# Reading an antibody interface on a Bacillus Lrp/AsnC regulator

The target was a Bacillus leucine-responsive transcriptional regulator of the Lrp/AsnC family, and the binder was an antibody Fv. All structures and binding outcomes here were computed, and none was measured.

Target sequence: MKTDQMDLKILEVLTRDPRISMRELAKKVNLSAPSVAERVRNMESHGIIEGYTTKINYKKLGFTIEAIINITVKNGNYERFKTHIKNYAMVDFCYRISGQSCYMAKIVVRSLEEIEEFIDSISELAHTVTYVVFSEVNTIPKFLETLSE

Starting heavy-chain and light-chain variable domains: VH: EVQLQESGPSLVKPSQTLSLTCSVTGDSSKSLRWSWIRKFPGNKLEYMGYIRRNGEIEYHPSLKSRISITRDTSKNQHYLQLSSVTTEDTATYYCANFPSSYWGEGTLVTVSA VL: DIVLTQSPATLSVTPGDSVSLSCRASQSVDVKLHWYQQKSHESPRLLIKYATVSVSGIPSRFSGSGSGTDFTLSINSVETEDFGMYFCQQSFSFPYTFGGGTKLEIK

This is the structural model for those sequences.
């Protein structure tokens, strides 16, 4: 699917206001509501829009500690490690990476003991190096702006 | 590794306080929780409560009014007190550390007049 | 409280048989489900931690599977020393709880 400049404008508005009605969205991009609705459905069906979600402040729910874990799998246990990670609820993300480590994961936890618990849960499968997160540099991706014009 | 040993009286009268000591030897540097667990006649296990490395304590809600878990880190010991015991508190009492799951040998405590 | 239901209550087998023991949680416990063996007059012995992770020193014939609410302990080719009680235990939400156990006995 090829997206045009109008599709990009629609995406930009949806990024800021995903609960916007099709009527209001149409006003903002100067199209009819049916035309906007069709464009949104096309982007959904082609996977340009992967879905909608709620951004939750987990720190206010008690998940005040974050850690980045570099993971080097032992003895070829890649599939067992991947299965374990998929089922571990406190894992925010896990990426296969290049370089010396096999994976990089982020966990979001309520205490330092929960970091140690996670490490223990994979200790037979992997060696780890743990980096406790002190703070975040907030960035706002501007990828859509690079495609304008 | 880690070794745990329970000690205390094996017979306690109803209405008295049950007091047990768990002595820990070996390398407990990976222990996150020190717990008391009891096994009733009939093989039912109950997780009574724990103290975490950072001092946080949790008690089973049914025991909360009668239970106290404390520790002395300089002696590598932790303690269980259960007040106002009845014959229903007769059980084998274990101390354990987690997540590594080293358990003591257990001590049978009988509550009887 | 999270209830763990183990089935069957008793499993009679001949050495060499392969068996599966079931543990079902009343709500999701993620992967925080652990399997113990307890023989007569002994303390519980951890076999499998975090549903699937083998413990050092435990024979490879023991394996675990599952997540969420349904968990299985498998013993491939039961040996005579494997007879005894098996308990599952969750550490997801306090109070932590144990299943009622499965007795593995010789046929």
């Amino acid at each position: 699917m090829k997206t045009d400049q109008m599709d990009l404008k629609i995406l930009e508005v949806l990024t800021r206001d995903p609960r916007i009605s099709m009527r209001e969205l149409a006003k903002k991009v100067n199209l009819s509501a049916p035309s906007v609705a069709e464009r949104v459905r096309n982007m959904e069906s082609h996977g340009i829009i992967e879905g909608y979600t709620t951004k939750i402040n987990y720190k206010k729910l008690g998940f005040t500690i974050e850690a980045i874990i570099n993971i080097t799998v032992k003895n070829g246990n890649y599939e067992r490690f991947k299965t374990h990670i998929k089922n571990y609820a406190m894992v925010d993300f896990c990426y296969r990476i290049s370089g010396q480590s096999c994976y990089m994961a982020k966990i979001v936890v309520r205490s330092l003991e929960e970091i140690e618990e996670f490490i223990d849960s994979i200790s037979e499968l992997a060696h780890t190096v743990t980096y406790v997160v002190f703070s975040e540099v907030n960035t706002i991706p501007k990828f859509l702006e690079t495609l304008s014009e | 590794e880690v070794q745990l040993q329970e000690s205390g009286p094996s017979l306690v009268k109803p209405s008295q306080t049950l007091s047990l000591t768990c002595s820990v030897t070996g390398d407990s540097s990976k222990s996150l929780r020190w717990s008391w667990i009891r096994k009733f006649p009939g093989n039912k296990l109950e997780y009574m409560g724990y103290i975490r490395r950072n001092g946080e304590i949790e008690y089973h809600p049914s025991l909360k009014s009668r239970i106290s878990i404390t520790r002395d880190t300089s002696k590598n010991q932790h303690y269980l007190q259960l007040s106002s015991v009845t014959t229903e508190d007769t059980a084998t009492y274990y101390c354990a550390n987690f997540p590594s799951s080293y358990w003591g040998e257990g001590t049978l405590v009988t509550v009887s007049a | 409280d999270i209830v763990l239901t183990q089935s069957p209550a008793t499993l009679s087998v001949t050495p060499g048989d392969s068996v599966s023991l079931s543990c079902r949680a009343s709500q999701s416990v993620d992967v925080k489900l652990h399997w113990y063996q307890q023989k007569s007059h002994e303390s519980p012995r951890l076999l499998i931690k975090y549903a699937t992770v083998s413990v050092s020193g435990i024979p490879s014939r023991f394996s675990g599977s599952g997540s969420g609410t349904d968990f299985t302990l498998s013993i491939n080719s039961v040996e005579t020393e494997d007879f005894g009680m098996y308990f599952c235990q969750q550490s997801f939400s306090f109070p932590y709880t144990f299943g009622g156990g499965t007795k593995l006995e010789i046929k």

Numbering is sequential along each chain rather than following an antibody scheme.

The starting design sat against an acidic helix of the target. Heavy-chain Arg53 formed a salt bridge with target Glu116, heavy-chain Arg33 and light-chain Lys32 with target Glu117, and light-chain Lys49 with target Asp120. Light-chain Tyr50 lay along the same helix, while light-chain Asp30 and Val31 reached a neighboring stretch, target Asn87 to Ala89. This design was the first running best.

## 1. Heavy-chain 32 and light-chain 54

The first mutant changed heavy-chain leucine 32 to phenylalanine and light-chain serine 54 to glycine. The leucine had rested against target Glu113 and Glu116, while the serine only grazed target Arg80 and Glu124.

Together, the substitutions were predicted to favor binding, and both were kept. Phe32 extended its contact to target Glu117, Gly54 still brushed target Glu124, and light-chain Lys49 gained a hydrogen bond to target Ser123 and a salt bridge with Glu124. The ring may have covered the glutamates' nonpolar stems better, but neither substitution was tested alone.

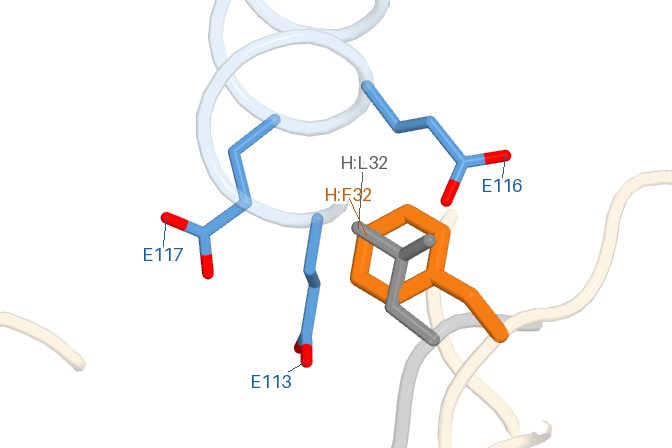
Heavy-chain leucine 32 to phenylalanine beside target Glu113, Glu116 and Glu117, with the old side chain gray, the new one orange and target residues blue. Dashes in these pictures mark polar contacts in a single prediction; some don't hold up in repeat predictions, and the text doesn't count them.

## 2. Heavy-chain 99

Heavy-chain proline 99, which lay against target Asp120 from CDR-H3, was changed to isoleucine.

Applied to the running best, this was binding-neutral in the prediction, so proline stayed. Ile99 scarcely reached target Asp120, suggesting that close packing here contributed little.

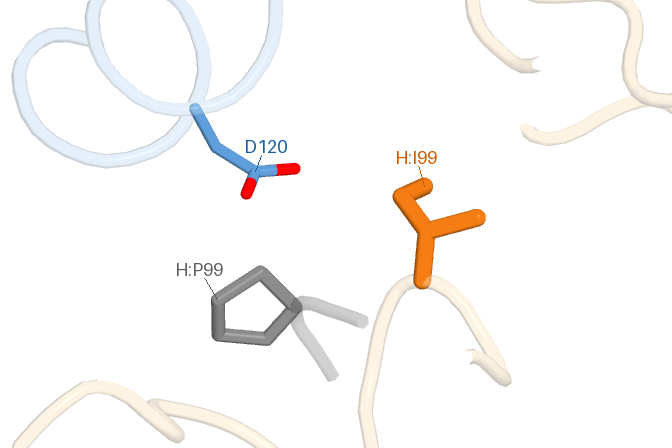
Heavy-chain proline 99 to isoleucine, with target Asp120.

## 3. Heavy-chain 98 and light-chain 50

This mutant changed heavy-chain phenylalanine 98 to tyrosine and light-chain tyrosine 50 to phenylalanine. The former had touched target Glu117, and the latter target His84, Asp120 and Ser121.

Introducing the pair increased predicted affinity, giving a new running best. Tyr98 hydrogen-bonded to target Asp120, and Phe50 nestled against target Tyr88, Glu117, Asp120 and Ser121. One ring gained a hydroxyl near a carboxylate, while the other lost one and perhaps seated better. Either could have supplied the gain.

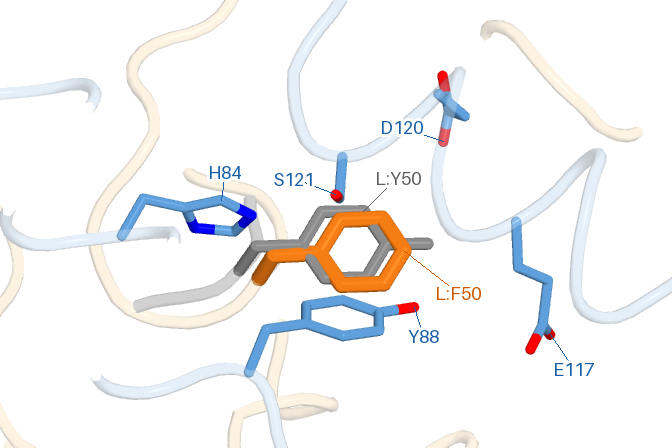
Light-chain tyrosine 50 to phenylalanine, with target His84, Tyr88, Glu117, Asp120 and Ser121.

## 4. Light-chain 50

Light-chain phenylalanine 50, in contact with target Tyr88, Glu117, Asp120 and Ser121, was changed to histidine.

The variant showed much poorer predicted binding and was dropped. His50 retained only target Ser121, and heavy-chain Arg33 lost a salt bridge with target Glu113. The smaller, more polar ring probably filled this site poorly.

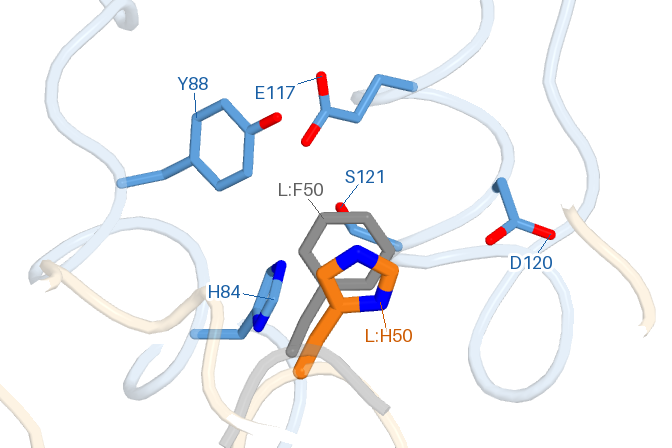
Light-chain phenylalanine 50 to histidine, with target His84, Tyr88, Glu117, Asp120 and Ser121.

## 5. Light-chain 50

The same light-chain phenylalanine 50, between target Tyr88 and the acidic helix, was changed to tryptophan.

This binder was predicted to bind far more weakly than the running best, so phenylalanine remained. Trp50 touched target His84, Tyr88, Glu117 and Ser121 and hydrogen-bonded to Asp120, while heavy-chain Tyr98 lost its own bond to that aspartate. The contacts alone did not explain so large a loss, though the bulkier ring may have crowded its neighbors.

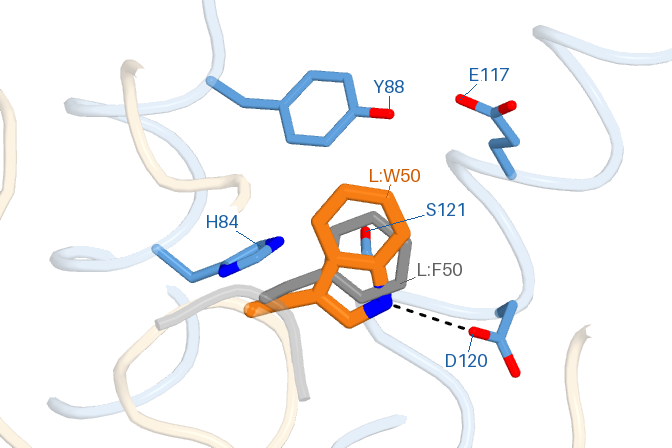
Light-chain phenylalanine 50 to tryptophan, with target His84, Tyr88, Glu117, Asp120 and Ser121.

## 6. Light-chain 31 and 32

In CDR-L1, light-chain valine 31 and lysine 32 were each changed to tryptophan. The valine had leaned on target Asn87 and Tyr88, and the lysine had paired with target Glu117.

These substitutions were predicted to strongly disfavor binding and were discarded. The mutant could not be placed on the target with confidence, so its contacts were unknown. Added bulk and the lost positive charge were both plausible causes.

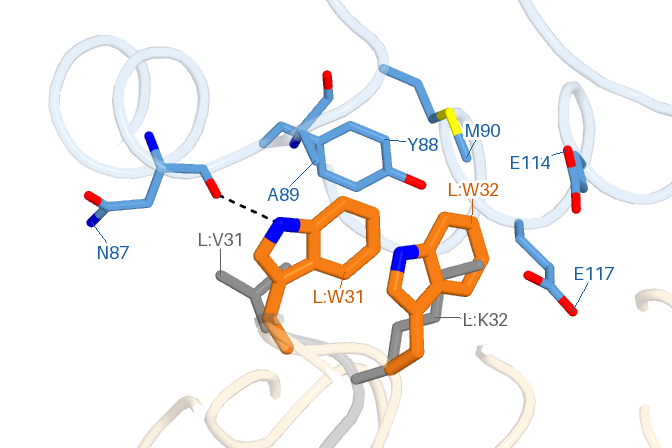
Light-chain valine 31 and lysine 32 to tryptophan, with target Asn87, Tyr88, Ala89, Met90, Glu114 and Glu117.

## 7. Heavy-chain 101 and light-chain 52 and 54

This mutant changed heavy-chain serine 101 to lysine, light-chain threonine 52 to isoleucine and light-chain glycine 54 to leucine. The serine had no consistent target contact, the threonine skimmed target His84, and the glycine skimmed target Glu124.

Applied to the running best, the set favored binding in the prediction and was carried forward. Ile52 settled against target Arg80, Thr83 and His84, whereas Lys101 found no steady partner and Leu54 stayed peripheral. Heavy-chain Phe32 packed against target Glu117 again and light-chain Lys49 gained packing on Glu124, while light-chain Phe50 lost target Asp120. Isoleucine's nonpolar reach to a second helix was the most visible explanation, although it was not isolated.

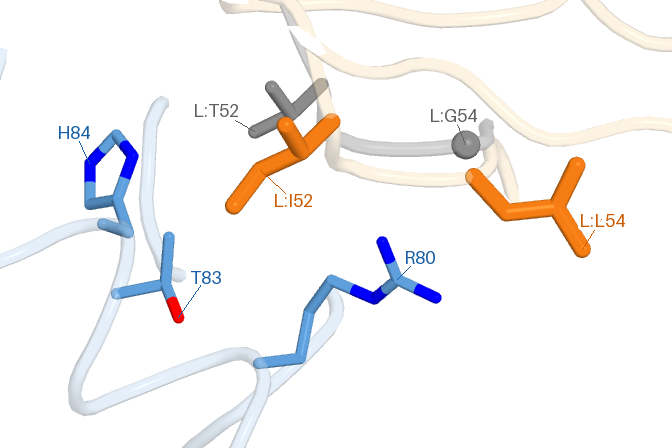
Light-chain threonine 52 to isoleucine and glycine 54 to leucine, with target Arg80, Thr83 and His84.

## 8. Light-chain 30

Light-chain aspartate 30, hydrogen-bonded to the backbone of target Ala89, was changed to asparagine.

Introducing this substitution increased predicted affinity, and the mutant became the running best. Asn30 bonded to the backbone of both target Asn87 and Ala89 and packed against Ala89. An amide can donate as well as accept hydrogen bonds, which likely suited exposed backbone better than a carboxylate did.

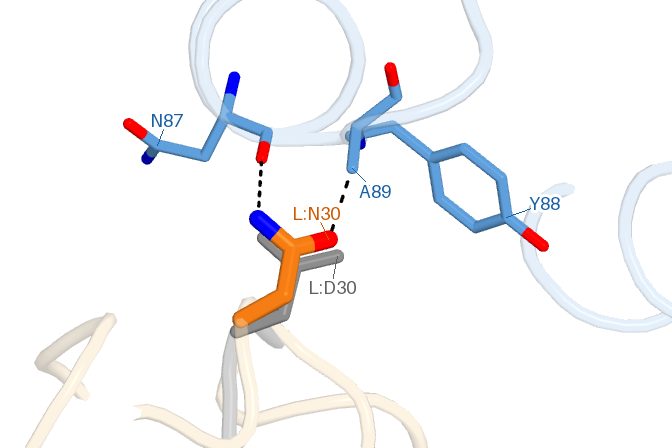
Light-chain aspartate 30 to asparagine, with target Asn87, Tyr88 and Ala89.

## 9. Heavy-chain 52 and 98

Heavy-chain arginine 52 was changed to threonine and heavy-chain tyrosine 98 to arginine. In the running best, the arginine formed a salt bridge with target Glu113, and the tyrosine rested on target Glu117.

The variant showed essentially unchanged predicted binding and was not adopted. Thr52 hardly reached target Glu113, but Arg98 formed a salt bridge with target Asp120. Packing on that aspartate passed from heavy-chain Pro99 to Phe32. One charge pair may simply have replaced another.

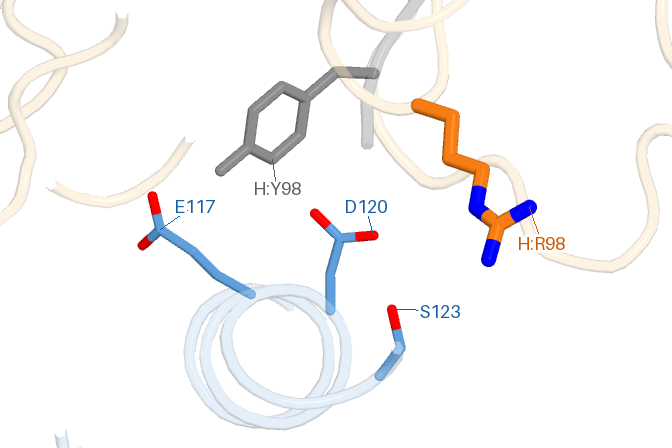
Heavy-chain tyrosine 98 to arginine, with target Glu117, Asp120 and Ser123.

## 10. Light-chain 30 and 52

Light-chain asparagine 30 was changed to glycine and light-chain isoleucine 52 to valine. The asparagine had held the target backbone at Asn87 and Ala89, and the isoleucine had covered target Arg80, Thr83 and His84.

This binder was expected to bind far more weakly than the running best and was set aside. Neither new residue kept a steady target contact, and heavy-chain Phe32 slipped off target Glu117. Both replacements were probably too short, though their shares of the loss were unknown.

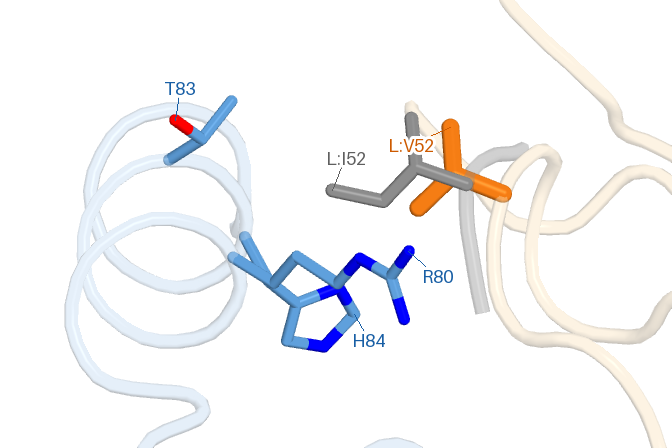
Light-chain isoleucine 52 to valine, with target Arg80, Thr83 and His84.

## 11. Light-chain 30 and 50

This mutant changed light-chain asparagine 30 to leucine and light-chain phenylalanine 50 to tyrosine. The asparagine had bonded to the target backbone at Asn87 and Ala89, and the phenylalanine had touched target His84, Tyr88, Glu117 and Ser121.

The substitutions were predicted to disfavor binding and were not kept. Leu30 only grazed target Ala89, and Tyr50 retained just target His84 and Ser121. Light-chain Val31, Lys32 and Ser67 also lost packing. Leucine's side chain cannot hydrogen-bond, and the restored hydroxyl may have shifted the ring, so either could have loosened this region.

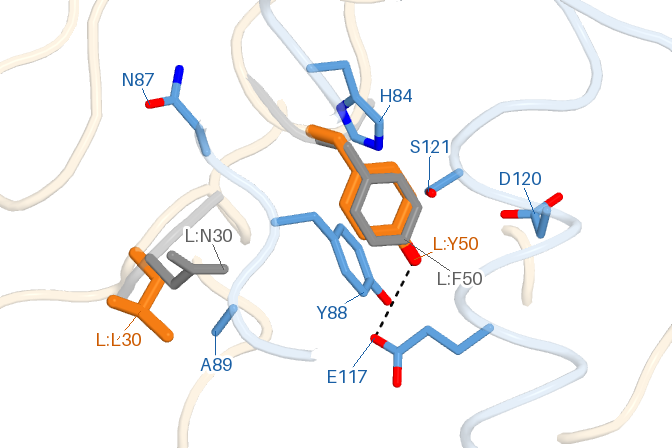
Light-chain asparagine 30 to leucine and phenylalanine 50 to tyrosine, with target His84, Asn87, Tyr88, Ala89, Glu117, Asp120 and Ser121.

## 12. Light-chain 52

Light-chain isoleucine 52, lying against target Arg80, Thr83 and His84, was changed to proline.

Applied to the running best, this sharply disfavored binding in the prediction, so isoleucine stayed. Pro52 made no lasting target contact, and neighboring light-chain Val53 lost target Leu125. Proline probably lacked the reach and may also have distorted CDR-L2.

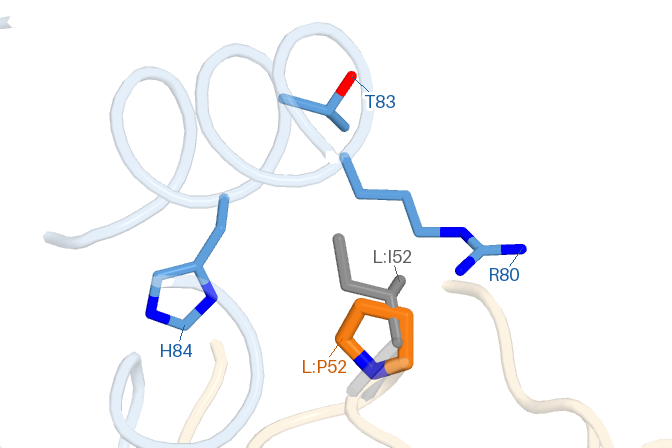
Light-chain isoleucine 52 to proline, with target Arg80, Thr83 and His84.

## 13. Heavy-chain 32 and 98 and light-chain 30

This mutant changed heavy-chain phenylalanine 32 to glutamine, heavy-chain tyrosine 98 to arginine and light-chain asparagine 30 to alanine. The phenylalanine had spanned target Glu113, Glu116 and Glu117, the tyrosine had touched target Glu117, and the asparagine had gripped the target backbone at Asn87 and Ala89.

Introducing them greatly decreased predicted affinity, and none was retained. Gln32 kept only target Glu116, Arg98 merely brushed target Asp120, and Ala30 had no steady contact. Heavy-chain Arg53 lost its salt bridge and Pro99 its packing. Since Arg98 had appeared in a neutral mutant, the missing phenylalanine ring and asparagine amide seemed likelier causes.

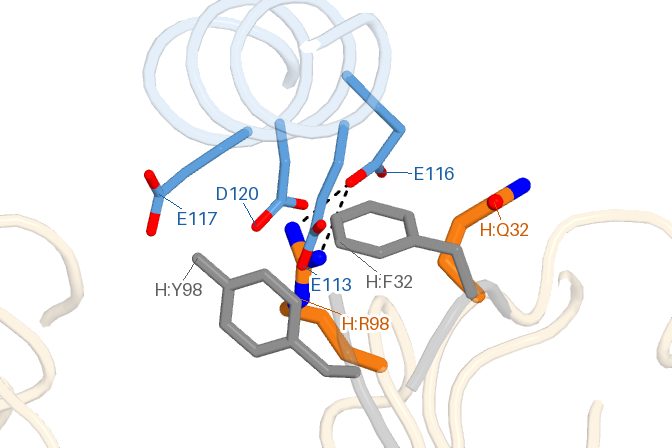
Heavy-chain phenylalanine 32 to glutamine and tyrosine 98 to arginine, with target Glu113, Glu116, Glu117 and Asp120.

## 14. Light-chain 30 and 52

Light-chain asparagine 30 and isoleucine 52 were each changed to aspartate. They had contacted the target at Asn87 and Ala89, and at Arg80, Thr83 and His84, respectively.

The variant showed much poorer predicted binding and was rejected. Asp30 kept target Ala89 but lost the bond to Asn87, reversing the change seen in mutant 8. Asp52 made only a hydrogen bond through its backbone to target Arg80, with no salt bridge, and light-chain Val53 lost target Leu125. Giving up isoleucine's packing probably deepened the loss.

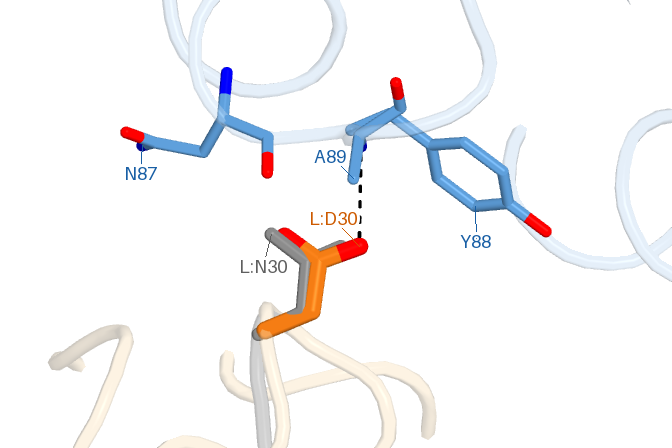
Light-chain asparagine 30 to aspartate, with target Asn87, Tyr88 and Ala89.

## The best design

Mutant 8 was the best overall, with a confidently modelled interface and far better predicted binding than the start. It carried heavy-chain Phe32, Tyr98 and Lys101 and light-chain Asn30, Phe50, Ile52 and Leu54.

Final sequences: VH: EVQLQESGPSLVKPSQTLSLTCSVTGDSSKSFRWSWIRKFPGNKLEYMGYIRRNGEIEYHPSLKSRISITRDTSKNQHYLQLSSVTTEDTATYYCANYPSKYWGEGTLVTVSA VL: DIVLTQSPATLSVTPGDSVSLSCRASQSVNVKLHWYQQKSHESPRLLIKFAIVLVSGIPSRFSGSGSGTDFTLSINSVETEDFGMYFCQQSFSFPYTFGGGTKLEIK

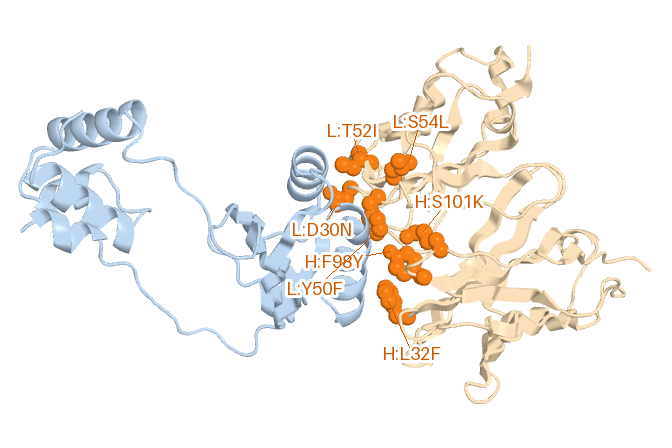
The whole final complex, with the target pale blue, the binder pale orange and side chains that differ from the start as orange spheres.

## What this target wants from a binder

The predictions favored positive charges facing the acidic helix: heavy-chain Arg52 at target Glu113, heavy-chain Arg53 at Glu116, light-chain Lys32 at Glu117, and light-chain Lys49 at Asp120 and Glu124. Heavy-chain Phe32 and Tyr98 added aromatic packing there, although both arrived with other substitutions. Heavy-chain 99 tolerated isoleucine.

The clearest predicted preferences lay in the light chain. Position 30 favored an amide able to bond with the target backbone at Asn87 and Ala89. Position 50 favored phenylalanine between target Tyr88 and Ser121, and position 52 favored isoleucine, nonpolar and long enough to reach target Arg80, Thr83 and His84.

The predictions argued against histidine or tryptophan at light-chain 50, proline at 52, aspartate at 30, and paired tryptophans at 31 and 32. Mutants that shortened light-chain 30 or 52, or put leucine at 30, also fared worse in combination with other changes. Overall, the predictions favored closely fitting side chains over added bulk.